A phenylalanine in a surface loop is the most distinctive residue of this site on a bacterial ricin B lectin domain-containing protein. The binder is a 115-residue nanobody. All structures and binding effects here are computed estimates, and none has been tested experimentally.

Target: MGVYIIEYGQDTNFVLAVQDQMLGSSVVIKNKKGLAPRYAFWDVDFDSGVISLNSSGGGIAIGATPIAAESYAKLALRQDAIHFDFFLHPGYLMVDVNPPLCLDVKDRRIADGTPTWLYPYNGSPAQQWNLIPLRNLNAFE

Starting binder: QLQLVESGGGLVQAGGSMRLSCAASRNIDNYIMGWHRQAPGKQRELVAKIGLTTIYYADSVKGRFTISRDNTKNTVYLQMNSLKVEDTAVYYCAALSQNEAKFYWGQGTQVTVSS

Here is the predicted structure of the unmutated complex.
Amino acid sequence: MGVYIIEYGQDTNFVLAVQDQMLGSSVVIKNKKGLAPRYAFWDVDFDSGVISLNSSGGGIAIGATPIAAESYAKLALRQDAIHFDFFLHPGYLMVDVNPPLCLDVKDRRIADGTPTWLYPYNGSPAQQWNLIPLRNLNAFE
Amino acid sequence: QLQLVESGGGLVQAGGSMRLSCAASRNIDNYIMGWHRQAPGKQRELVAKIGLTTIYYADSVKGRFTISRDNTKNTVYLQMNSLKVEDTAVYYCAALSQNEAKFYWGQGTQVTVSS
């Protein structure tokens, strides 16, 4: 498990973030310029698939209620979190249900505060995410 | 950086068995390992994966294929039983680094199942 920023694949100036650090807060995209780490640093556990807000100390993570198409992503307690799959389709934050869902930017609108939600996987670049580890940035060259 | 080399592919009769191996160039303790396949004219699909605590199989192979790993040998295996013509594909070993969020692919090995 490590600490990441999660860039939107369609426009890497935007990252997965929260409006505030409270339970129920929307998980959105925001321009990374000037964005404080407490809103955009995530602990990613690739084995369990849980993505936790780093500033929460691991107790608050990305969830959706219900785990279903068109459910908005919001901060939840870890026990209620989405368990993403990173292997099913690399580059996508997949939810292994039938039909498969992934984390998607609502209406593909690239703007500060645009919500994310669970949406049917379509294989497009507009559903891709780049996980950039903060500890090893220089190791990616 | 991580190199993955598949072996064990070839031609097999329907109903037969085959074992694929994937040798990694370094320690795989902290990698999720797995196999994808791509049949002619189809998208690459996940077949099986093995993490630290979890194992998953695609529905099309459940009960017929078994994934395993031997971390002391840096090797992942795919045992394929009761093979069907539909299993014909190039099989790719894959690895996901849990420390770097980086995905690695092998070059692939052909499996051909004849009727």

Numbering is sequential along each chain, with no antibody scheme. That phenylalanine, target F87, is surrounded by binder I32, H36, L46, K49, A94, L96 and F103. Each mutant is made from and compared with the running best, initially the starting binder.

## Mutant 1

Problem: Binder M33, in CDR1, only grazes target F87. Is M33->F predicted to bind more tightly than the running best?

Solution: No, predicted binding is essentially unchanged, and M33 stays. The new ring also just grazes F87. Elsewhere, binder F103 gains contact with target F86, while binder A94 loses its packing against F87.

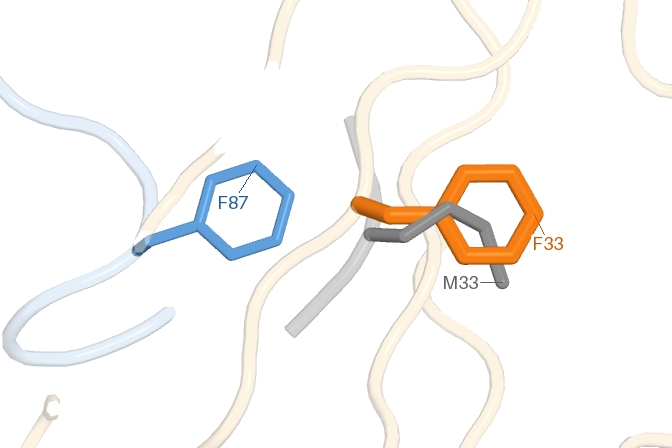
M33->F beside target F87, with the old side chain gray, the new one orange and the target blue. Throughout, dashed lines are the polar contacts of just the one model drawn; the text counts only contacts that most of the models share.

## Mutant 2

Problem: Binder T53 (CDR2) hydrogen-bonds to target D47, and binder L96 (CDR3) rests against target F46 and F87. Is T53->N/L96->K better, worse or the same for binding?

Solution: Far worse, by prediction. No reliable binding pose emerges. A charge beside two aromatic rings is a plausible cause, but neither replacement is tested alone.

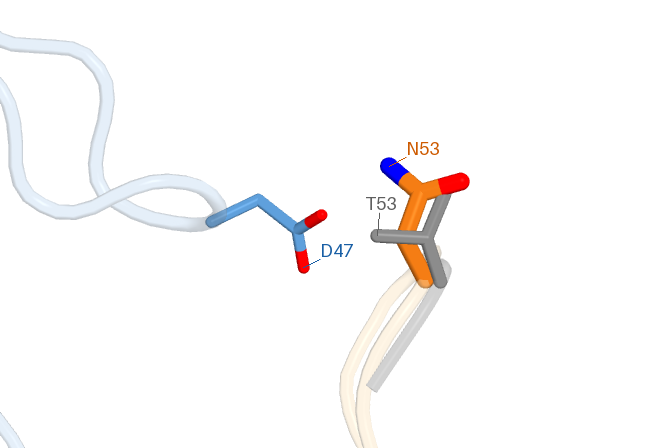
T53->N near target D47, overlaid on the earlier design's pose.

## Mutant 3

Problem: Binder L96 lies against target F46 and F87. Is L96->E likely to harm binding?

Solution: Yes, it is predicted to be very harmful. The binder can no longer be placed with confidence, probably because a carboxylate is costly to bury against nonpolar rings that suit leucine.

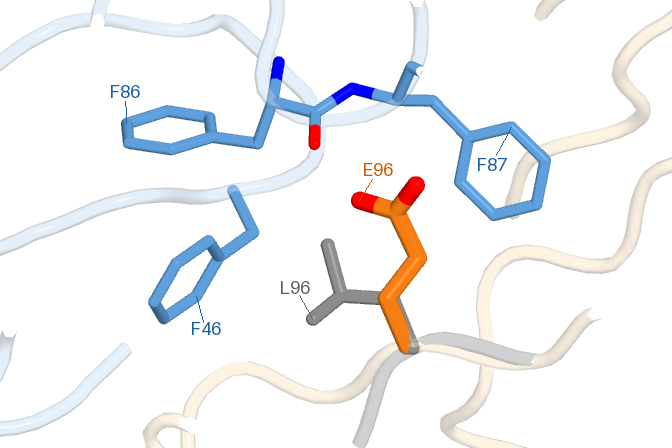
L96->E with target F46, F86 and F87, overlaid on the earlier design's pose.

## Mutant 4

Problem: Binder K49 (CDR2) forms a salt bridge with target D85 and leans on target F87, which binder A95 (CDR3) only brushes. How would K49->Q/A95->S change the interaction?

Solution: It is expected to weaken it greatly. The pose becomes uncertain. Neutral glutamine cannot keep the salt bridge, a likely cost, although the polar serine may contribute.

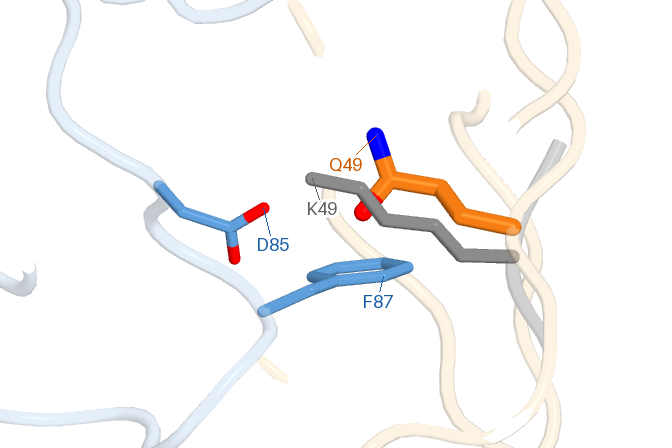
K49->Q with target D85 and F87.

## Mutant 5

Problem: Binder G34 (CDR1) scarcely reaches target F87, while binder F103 (CDR3) sits against target F87 and P90. If the binder carried G34->M/F103->V, would binding get stronger?

Solution: No, predicted binding weakens sharply instead. No dependable pose is found. Methionine may crowd the space around F87, valine may leave a gap, or both.

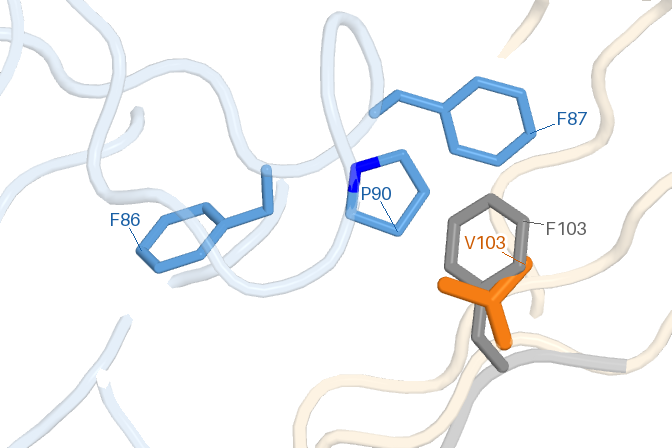
F103->V with target F86, F87 and P90, overlaid on the earlier design's pose.

## Mutant 6

Problem: Binder M33 makes only marginal contact with target F87. Does M33->N bind more tightly than the running best?

Solution: No, computed binding is about the same, so M33 stays. Asparagine's contact is equally marginal. Methionine, phenylalanine and asparagine fare alike, suggesting that this side chain contributes little.

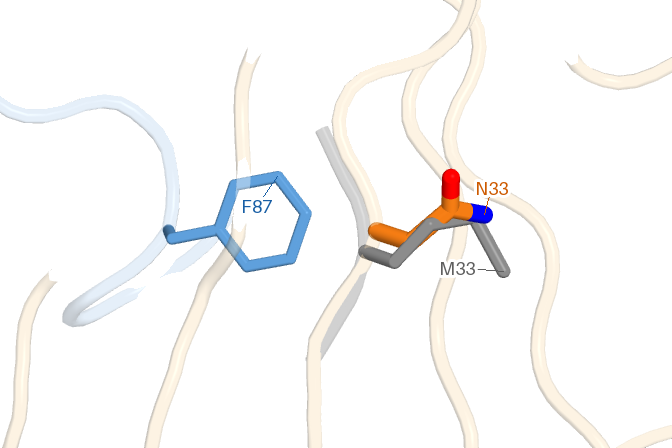
M33->N beside target F87.

## Mutant 7

Problem: Binder A95 lightly touches target F87. Is A95->V better, worse or the same?

Solution: Worse, in the prediction. Valine still hardly meets F87, although binder W105 now contacts target P90. The contacts do not explain the decline.

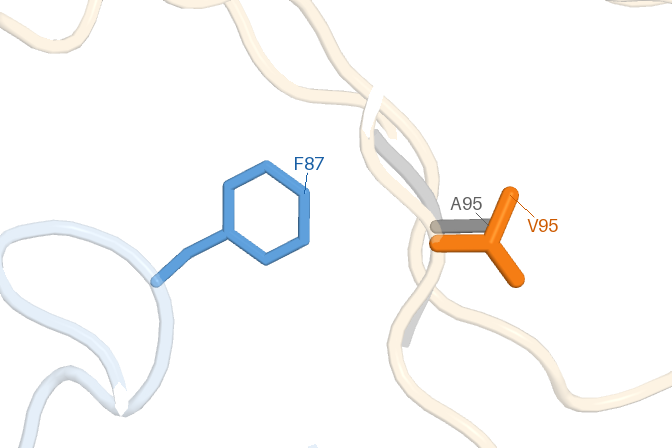
A95->V beside target F87.

## Mutant 8

Problem: Binder I32 (CDR1) nestles against target F46 and F87, and binder N99 (CDR3) makes a backbone hydrogen bond to target Y4. Is I32->Y/N99->F likely to harm binding?

Solution: Yes, the predicted harm is large. The complex has no trustworthy pose. Tyrosine may be too bulky for isoleucine's place, but its effect cannot be separated from that of N99->F.

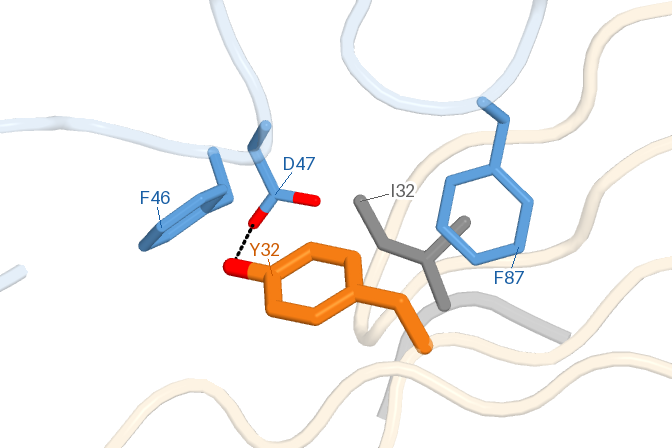
I32->Y with target F46, D47 and F87.

## Mutant 9

Problem: Binder I32 contacts the rings of target F46 and F87. How would I32->W change the interaction?

Solution: It would weaken the modelled interaction severely. No convincing pose remains. Tryptophan is also hydrophobic, so size and shape are the likely trouble, consistent with the mutant carrying tyrosine here.

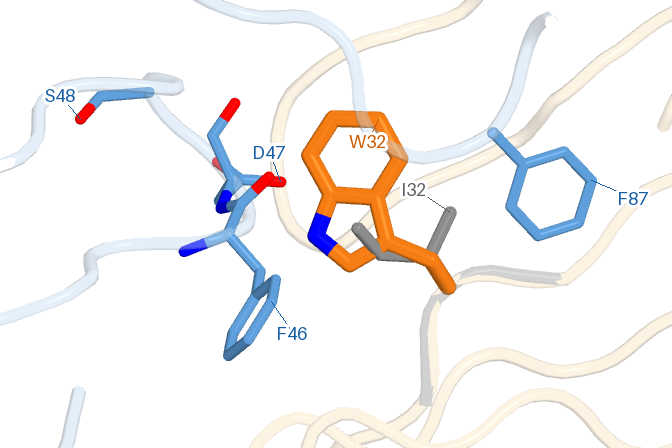
I32->W with target F46, D47, S48 and F87, overlaid on the earlier design's pose.

## Mutant 10

Problem: Binder Y56 (CDR2) has no consistent contact with the target. If the binder carried Y56->K, would binding get stronger?

Solution: Yes, it is predicted to get stronger, and this mutant becomes the running best. Lysine forms salt bridges with target D85 and D96 and lies against D96. Its flexible, positively charged side chain apparently engages an acidic patch that tyrosine leaves unused.

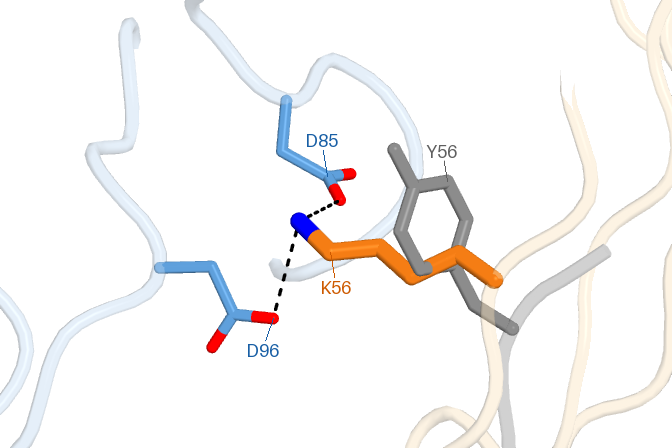
Y56->K with target D85 and D96.

## Mutant 11

Problem: In the running best, binder T53 makes backbone and side-chain hydrogen bonds to target D47, and binder Q98 (CDR3) makes a backbone hydrogen bond to target Y4. Does T53->K/Q98->M bind more tightly?

Solution: Yes, it is predicted to bind far more tightly, and both replacements join K56 in the running best. K53 keeps only the backbone bond to D47, while M98 loses the Y4 bond and settles against target F46. Methionine plausibly suits that aromatic face, and lysine may benefit from the nearby negative charge even without a salt bridge. Neither can be credited alone.

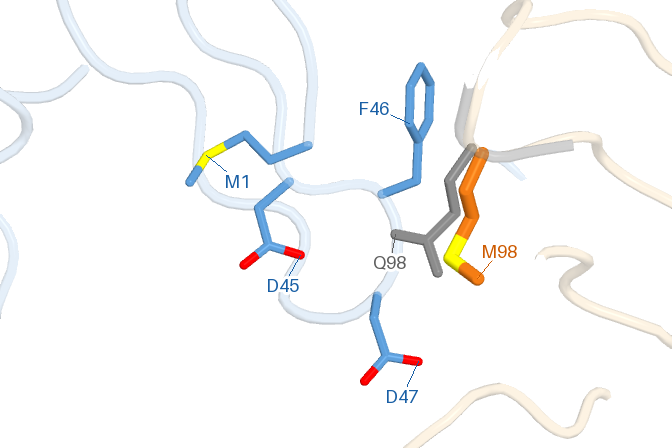
Q98->M with target M1, D45, F46 and D47.

## Mutant 12

Problem: Binder G34 just brushes target F87, and binder L96 now contacts target F46, F86 and F87. Is G34->W/L96->M better, worse or the same?

Solution: Much worse, as computed. The binder finds no reliable placement. Both mutants that enlarge G34 fare badly, suggesting little room there, but each carries another replacement, and methionine may fit less well than leucine.

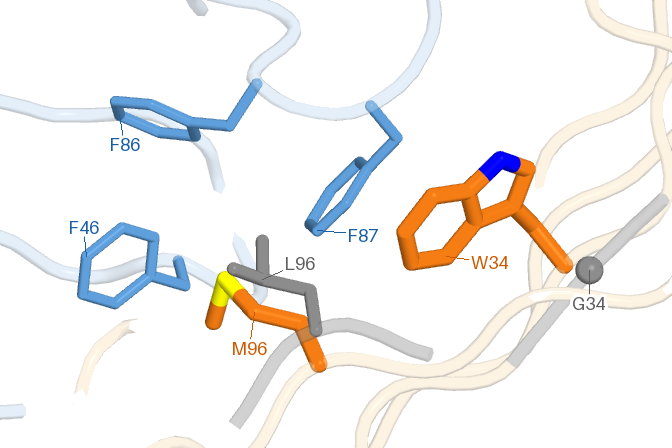
G34->W/L96->M with target F46, F86 and F87.

## Mutant 13

Problem: Binder M98 rests on target F46. Is M98->V likely to harm binding?

Solution: Yes, it is expected to be harmful, so M98 stays. Valine only skims F46, and new packing between binder L52 and target D47 does not compensate. The shorter, branched side chain probably lacks methionine's reach.

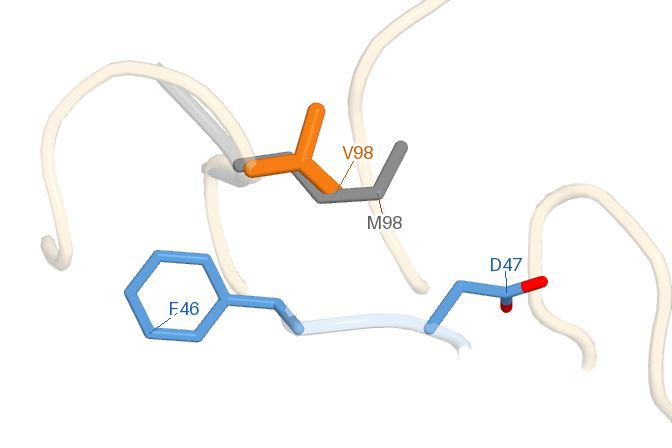
M98->V with target F46 and D47.

## Mutant 14

Problem: Binder E100 (CDR3) makes glancing contact with target Y4, P133 and R135. How would E100->D change the interaction?

Solution: It is predicted to strengthen it, and D100 enters the running best. Aspartate lightly touches target Y4, L131 and P133. These faint contacts do not explain the gain, though a shorter side chain of the same charge may suit the loop's shape.

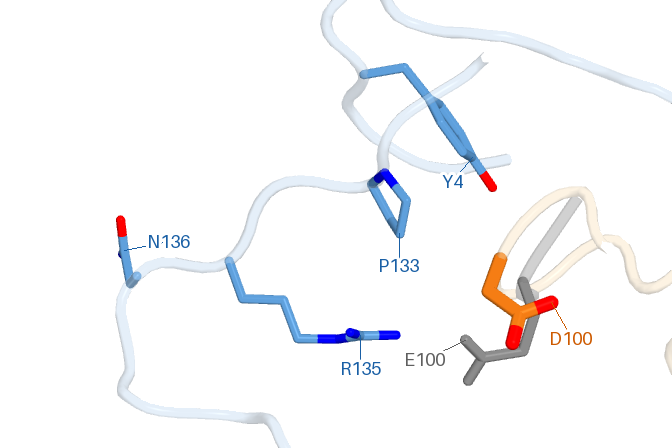
E100->D with target Y4, P133, R135 and N136.

## Mutant 15

Problem: Binder L96 fits against target F46, F86 and F87. If the binder carried L96->G, would binding get stronger?

Solution: No, modelled binding becomes far weaker, and L96 stays. Glycine keeps only a trace of contact with F87. Removing the side chain probably leaves a hollow among the rings and may loosen CDR3.

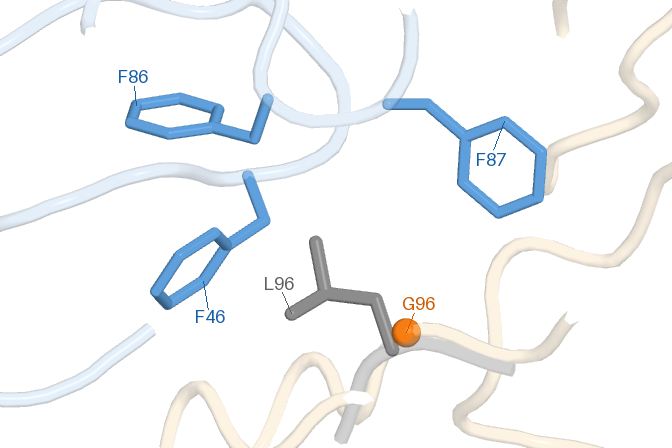
L96->G with target F46, F86 and F87.

## What the predictions favor

The best design overall carries T53->K/Y56->K/Q98->M/E100->D. Its modelled pose is confident, and its predicted binding is far better than that of the starting binder.

Final binder: QLQLVESGGGLVQAGGSMRLSCAASRNIDNYIMGWHRQAPGKQRELVAKIGLKTIKYADSVKGRFTISRDNTKNTVYLQMNSLKVEDTAVYYCAALSMNDAKFYWGQGTQVTVSS

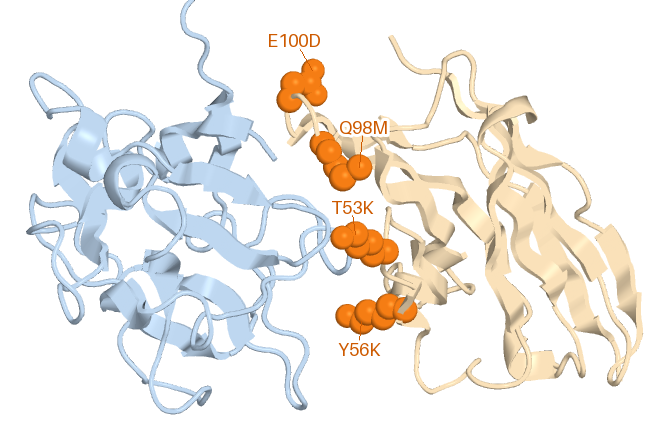
The final complex, with the target pale blue, the binder pale orange and side chains that differ from the start as orange spheres.

The predictions favor a closely fitted nonpolar surface around target F46 and F87. Binder I32 and L96 supply medium-sized aliphatic side chains that touch both rings, M98 supplies the reach to meet F46, and the ring of F103 spans target F87 and P90. Binder framework residues H36 and L46 also enclose F87, although no mutant tests them.

Beside this core, the predictions favor positive charge in CDR2: binder K49 pairs with target D85, binder K56 pairs with target D85 and D96, and binder K53 holds a backbone bond to target D47. Aspartate is preferred to glutamate at binder position 100, while position 33 tolerates varied chemistry.

In the binder, the predictions argue against charge or glycine at 96, a bulky aromatic at 32, and valine at 95 or 98. Enlarging G34, neutralizing K49 and shrinking F103 also look risky, although that evidence comes only from paired replacements.